Engineer: The target is an AraC family transcriptional regulator from Pseudoprevotella muciniphila, possibly just one domain of it: MKIGLRLFYAEKLFLAERYLGTIIRQTSGVTAKEWIDRSILSRIKVDLRHTTKTVAQISEEMNFPNPSFFNKYFKRLTGTTPLHFRTSKD

The starting design is a 66-residue minibinder: MSEKEKIKAKQLKILGKKFVKTVEEYISRKERVADNGGSLEELKALEKGLMKYIDAVLDAAEKILQ

Modelled complex:
Amino acid sequence: MKIGLRLFYAEKLFLAERYLGTIIRQTSGVTAKEWIDRSILSRIKVDLRHTTKTVAQISEEMNFPNPSFFNKYFKRLTGTTPLHFRTSKD
Amino acid sequence: MSEKEKIKAKQLKILGKKFVKTVEEYISRKERVADNGGSLEELKALEKGLMKYIDAVLDAAEKILQ
């Protein structure tokens, strides 16, 4: 299963990219993967700030292979860990 | 290139440019919700709207190519 497949429009974004790919690349420089990563991150941030879900629960719900992968993914995109992000006010 | 093919190419280009702008707007709005203390329900509403839009674009692309 692909990371973030719980975002039900991810497959449709990849499909649209196949139809419109040249135009998308020429117009924006942004790939479907970048849009999906930004969407996944937005969902994770809301879960961290507005729920008591554990890192393991969020990882499973977002279809990450394991919590270690989830931690690395989040840190790569944000520069901080999920736990630190949850406990900070910014 | 035939007249029919030129019309299809123009239609797909217009559709693609609007697609990029609209998806970027949805994704940016989701980011603002997440960064400004917005709710999961607000985020889910944006996700549903984006899904419906992508469905409409895929349908439009299919009709152009027929």

Where does it sit?

Analyst: Its two helices lie across a mostly helical site. The first covers the target's Ile24, Trp35 and Arg38, the second runs past target Arg43, Tyr9, Lys12 and Tyr19, and the connecting loop reaches target His50. All structures and binding effects here are model predictions, and experiments might disagree.

Engineer: What does Val20Gln/Ile27Leu/Glu47Gln do?

Analyst: Predicted affinity is far lower. In the starting design, Val20 and Ile27 flank target Trp35, and Glu47 forms a salt bridge with target Arg43. The mutant has no reliable pose, so I can only suspect the lost charge or the polar glutamine in a hydrophobic patch.

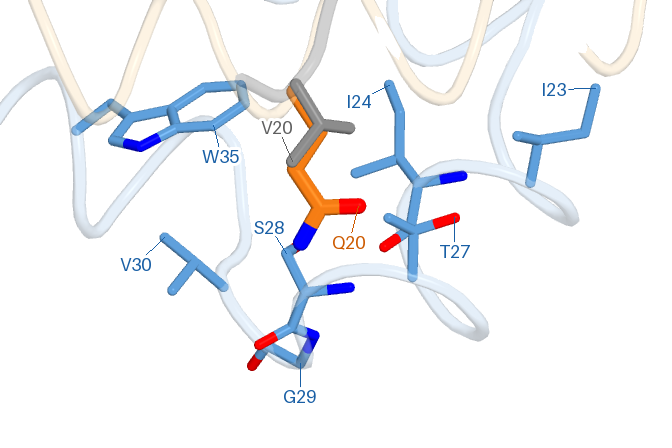
Val20Gln, overlaid on the earlier pose near target Ile24, Thr27, Ser28 and Trp35, with the old side chain gray, the new one orange and target residues blue. These views use one predicted model apiece and draw its polar contacts as dashes; the text goes by what most predictions agree on, which may be fewer bonds.

Engineer: And Glu31Val/Lys44Arg?

Analyst: It is predicted to bind more weakly. Valine gives up Glu31's salt bridge to target Arg38 and hardly reaches the surface, while Arg44 keeps a positive charge near target Arg43 and also approaches target Lys53. Both changes plausibly suit this basic region poorly.

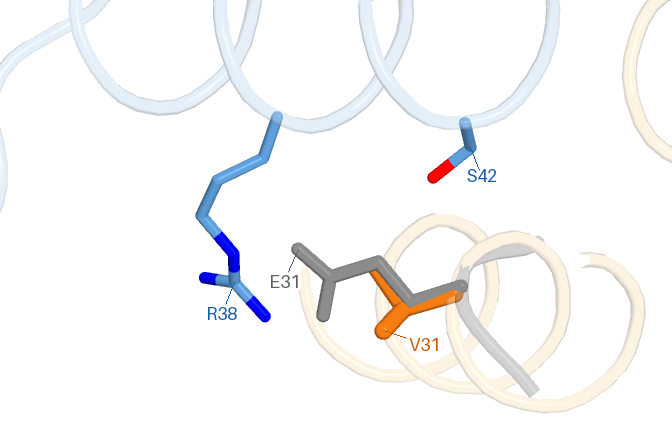
Glu31Val beside target Arg38 and Ser42.

Engineer: What about Ile27Leu/Glu47Gln/Leu50Arg?

Analyst: The calculation strongly disfavors it, and again the placement is uncertain. It removes the acid facing target Arg43 and puts a charge where Leu50 rests on target Tyr9. Either could hurt, and Leu27 cannot be judged separately.

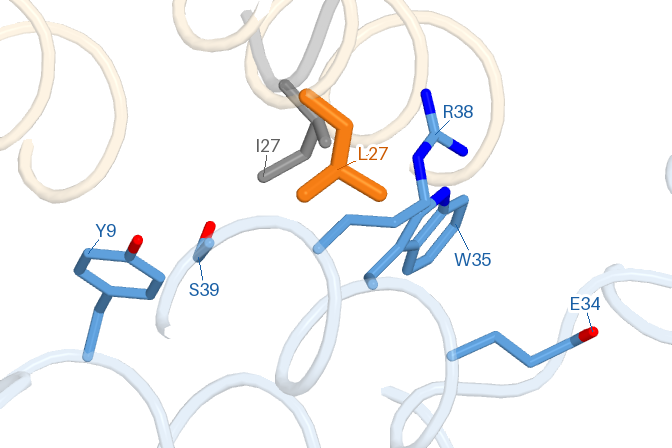
Ile27Leu, overlaid on the earlier pose near target Trp35, Arg38 and Ser39.

Engineer: Next is Val23Thr/Lys30Met/Leu43Phe.

Analyst: This is predicted to be beneficial, and it becomes the working design. Phe43 covers the same target residues as leucine, Ser42, Arg43 and Val46, perhaps more fully with its broad ring. Thr23 keeps target Trp35 but loses target Leu13, and Met30 gives up lysine's hydrogen bonds to target Tyr9 and Ser39. The binder's Glu47 now hydrogen-bonds to that tyrosine. No single mutation can take the credit.

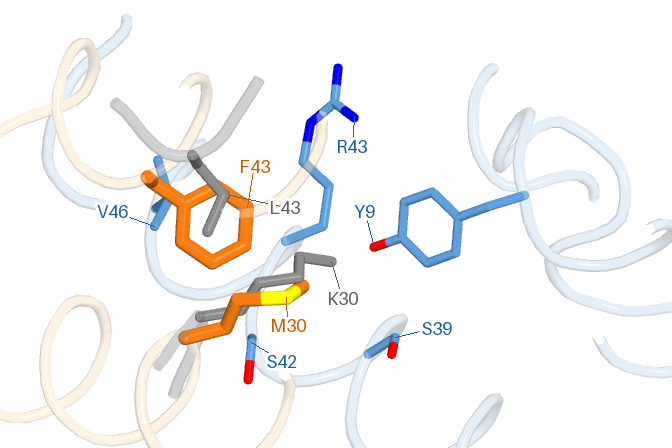
Leu43Phe and Lys30Met with target Tyr9, Ser39, Ser42, Arg43 and Val46.

Engineer: On that background, how does Ile27Leu/Ser28Lys/Leu50Phe fare?

Analyst: Predicted affinity is higher, so all three are carried forward. Leu27 adds target Ser39 to its contacts with Trp35 and Arg38, and Phe50 sets an aromatic ring against target Tyr9. Better packing may outweigh the hydrogen bonds lost from binder position 28 to target Arg38 and from Glu47 to target Tyr9. Leu27 is evidently tolerated here, which points suspicion at its earlier companions.

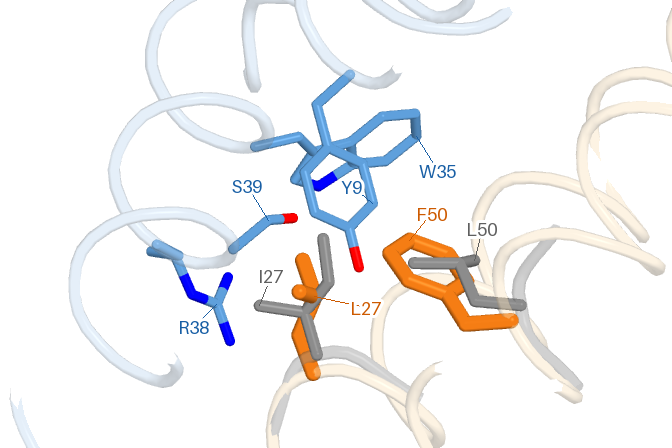
Ile27Leu and Leu50Phe with target Tyr9, Trp35, Arg38 and Ser39.

Engineer: What happens with Thr23Trp/Gly38Tyr?

Analyst: It is predicted to bind much more weakly. Trp23 reaches beyond target Trp35 to Leu13 and Ile36 and hydrogen-bonds to target Ser39, while Tyr38 keeps the backbone bond to target His50. However, the binder's Phe19 loses target Trp35. The large indole may displace its neighbors, or the loop may need glycine's flexibility.

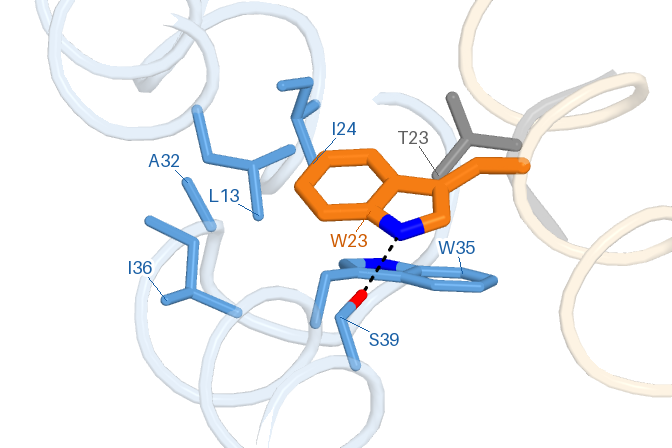
Thr23Trp among target Leu13, Trp35, Ile36 and Ser39.

Engineer: And Leu40Tyr/Val57Ala?

Analyst: The calculation favors it, making it the working design. Leu40 only grazes the target in the preceding design, whereas tyrosine lies against target Val46, His50 and Thr51 and hydrogen-bonds to target Asp47. Ala57 gives up a marginal contact with target Leu20. The tyrosine's reach is the likelier explanation, though the two changes are not separated.

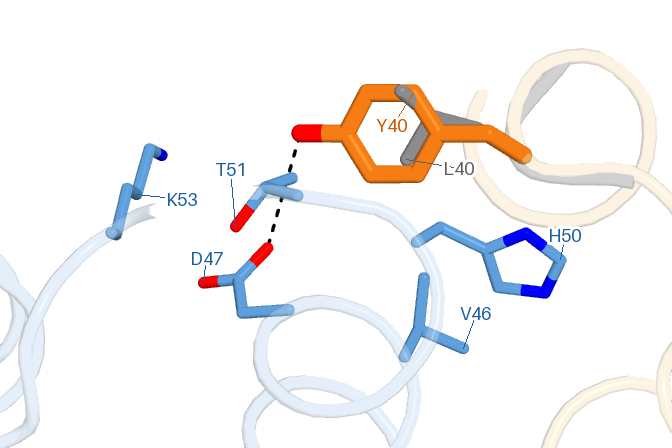
Leu40Tyr beside target Val46, Asp47, His50 and Thr51.

Engineer: How about Leu27Gln/Phe43Leu/Leu58Val?

Analyst: Predicted affinity drops sharply. Gln27 hydrogen-bonds to target Ser39 and the Trp35 backbone, but Leu43 retains only target Val46, and Val58 no longer reaches target Lys12. The binder's Val20 and Glu24 also lose contacts with target Trp35. The new polar bonds apparently do not repay the lost packing.

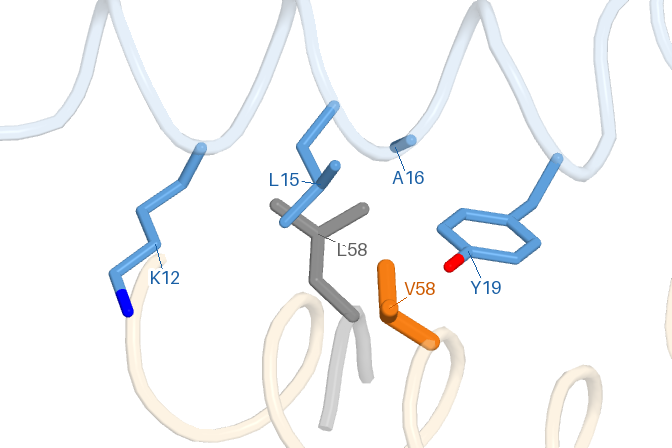
Leu58Val near target Lys12, Leu15, Ala16 and Tyr19.

Engineer: What does Leu12Phe/Glu24Arg/Glu62Asp give?

Analyst: It is predicted to be strongly deleterious. Glu24 hydrogen-bonds to target Trp35 and pairs with target Arg38; arginine does neither and turns toward target Ser28. Phe12 gains packing on target Tyr19 and Leu20, while the shorter Asp62 keeps only its hydrogen bond to that tyrosine. The charge reversal is my main suspect.

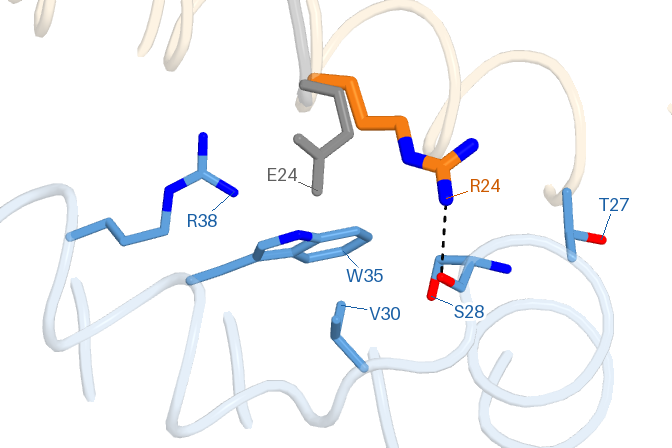
Glu24Arg near target Ser28, Trp35 and Arg38.

Engineer: Then Val20Leu/Glu31Ala/Tyr40Asp?

Analyst: The mutant is heavily disfavored. Leu20 trades target Ile24 for target Ser28, and Ala31 loses the bridge to target Arg38. Asp40 gains a bridge to target Arg43, but abandons target His50 and Thr51 and puts a negative charge near target Asp47. An extra salt bridge seems poor compensation for all that.

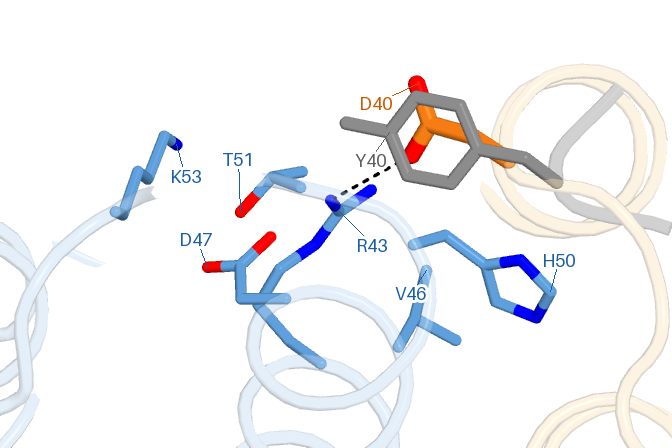
Tyr40Asp with target Arg43, Val46, Asp47, His50 and Thr51.

Engineer: What about Lys13Glu/Glu24Tyr/Leu65Ile?

Analyst: Predicted binding is weaker. Binder position 13 still only brushes target Ile23, and position 65 stays on target Tyr19. The clearest change is Tyr24, which lies against target Ser28, Trp35 and Arg38 without glutamate's hydrogen bond or salt bridge. Packing alone probably cannot replace them.

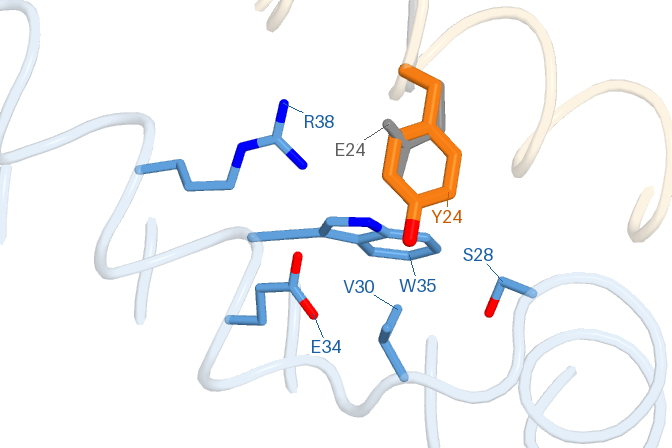
Glu24Tyr beside target Ser28, Trp35 and Arg38.

Engineer: And Tyr40Leu/Phe43Gln/Met51Ile?

Analyst: Predicted affinity falls. Leu40 keeps only target Val46, and Gln43 hydrogen-bonds to target Ser42 but stops packing against target Arg43. Met51 spans target Leu5, Phe8 and Tyr9, whereas isoleucine touches just Phe8. All three cover less surface, which likely explains the decline.

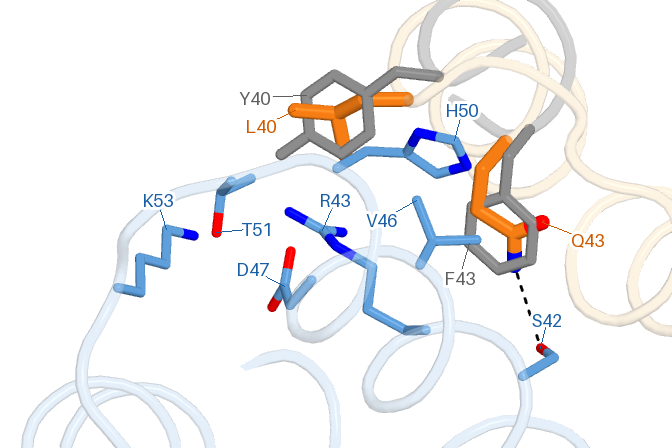
Tyr40Leu and Phe43Gln with target Ser42, Arg43, Val46, Asp47 and His50.

Engineer: How does Lys17Arg/Glu47Val do?

Analyst: It is predicted to bind far more weakly. Arg17, like lysine, scarcely meets target Ile23 and Thr27. Val47 rests on target Tyr9, losing glutamate's contact with target Leu5 and its bridge to target Arg43, and the binder's Tyr40 loses its hydrogen bond to target Asp47. With so little changing at 17, the missing acid is the probable cause.

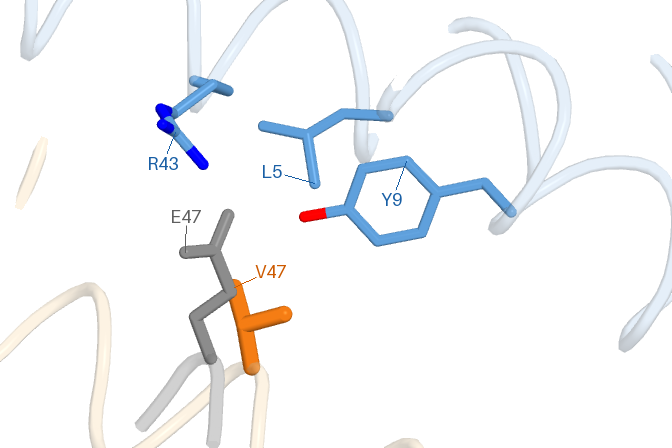
Glu47Val near target Leu5, Tyr9 and Arg43.

Engineer: What of Leu27Met/Met51Leu/Ala61Val?

Analyst: The calculation disfavors it. Met27 keeps leucine's partners, target Trp35, Arg38 and Ser39, and Val61 adds target Leu20 to its contact with Tyr19. Leu51 falls short of target Leu5, however, and Tyr40's bond to target Asp47 disappears. Methionine's length may matter at 51, as the isoleucine mutant also suggests.

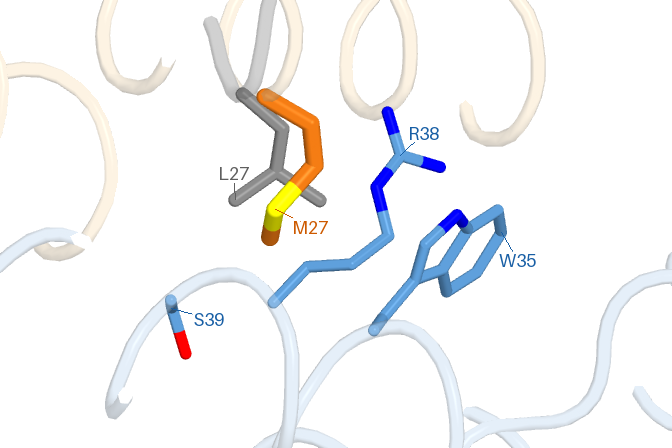
Leu27Met against target Trp35, Arg38 and Ser39.

Engineer: And Leu12Ala/Phe50Ile?

Analyst: This pair is predicted to be deleterious. Binder position 12 remains marginal, and Ile50 still touches target Tyr9, so the direct contacts explain little. The binder's Ile54 does lose that tyrosine, and Leu58 loses target Tyr19, hinting that the second helix settles differently.

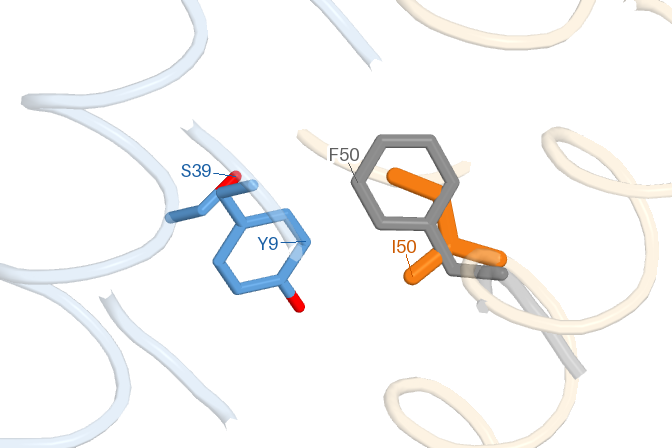
Phe50Ile near target Tyr9 and Ser39.

Engineer: What does Phe19Trp/Glu24Leu/Glu47Gln do?

Analyst: Predicted affinity is much lower. Trp19 keeps target Leu13, Ala16, Leu20 and Ile24 but loses Trp35. Leu24 leaves target Trp35 and Arg38 for Val30, and Gln47 swaps the bridge to target Arg43 for a hydrogen bond to target Tyr9. With two salt bridges gone, the tryptophan's own effect is unclear.

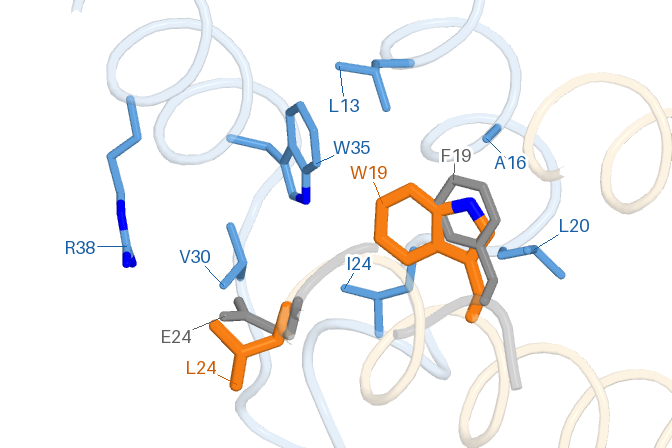
Phe19Trp and Glu24Leu with target Leu13, Ile24, Val30, Trp35 and Arg38.

Engineer: And Glu47Arg/Leu65Ile?

Analyst: It is strongly disfavored by the calculation. Ile65 stays on target Tyr19, while Arg47 packs against target Tyr9 and places a positive charge beside target Arg43. Repulsion may contribute, but neutral glutamine and valine also appear only in strongly disfavored mutants, so losing the acid is the common thread.

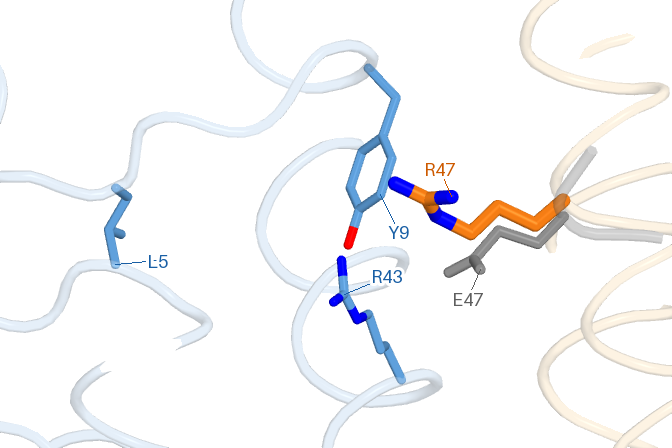
Glu47Arg near target Leu5, Tyr9 and Arg43.

Engineer: Which design comes out best overall?

Analyst: The one carrying Val23Thr/Ile27Leu/Ser28Lys/Lys30Met/Leu40Tyr/Leu43Phe/Leu50Phe/Val57Ala. It is predicted to bind much more tightly than the start, with a confidently modelled interface.

Its sequence is: MSEKEKIKAKQLKILGKKFVKTTEEYLKRMERVADNGGSYEEFKALEKGFMKYIDAALDAAEKILQ

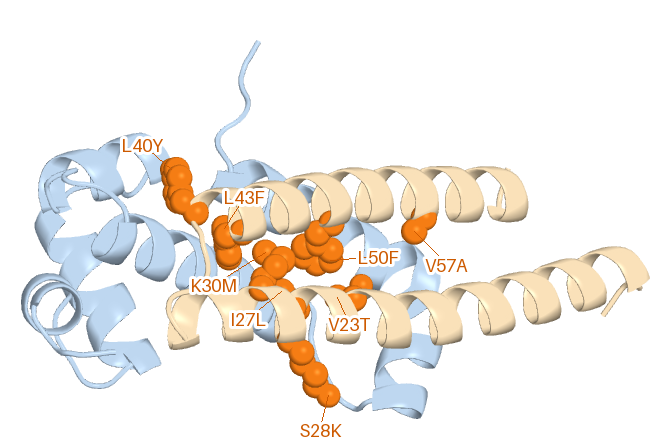
The final complex, with the target pale blue, the binder pale orange and side chains that differ from the start shown as orange spheres.

Engineer: So what does this target want from a binder?

Analyst: The predictions favor close hydrophobic packing with well-placed acids, though mutations come in groups, so individual preferences are inferences. On the binder's first helix, Phe19, Val20, a small residue at 23 and Leu27 surround target Trp35. On the second, aromatic rings suit three positions: Tyr40 by target Asp47 and His50, Phe43 by target Val46, and Phe50 on target Tyr9. Met51 reaches target Leu5 and Phe8, and Ile54 and Leu58 continue the packing toward target Tyr19.

The favored charges are glutamates at binder positions 24 and 31, facing target Arg38, and at 47, facing target Arg43. The calculations argue against neutralizing or reversing those acids, shrinking the side chains at 40, 43, 50 or 58, or crowding tryptophan into 19 or 23. They also disfavor trading broad packing for an isolated hydrogen bond.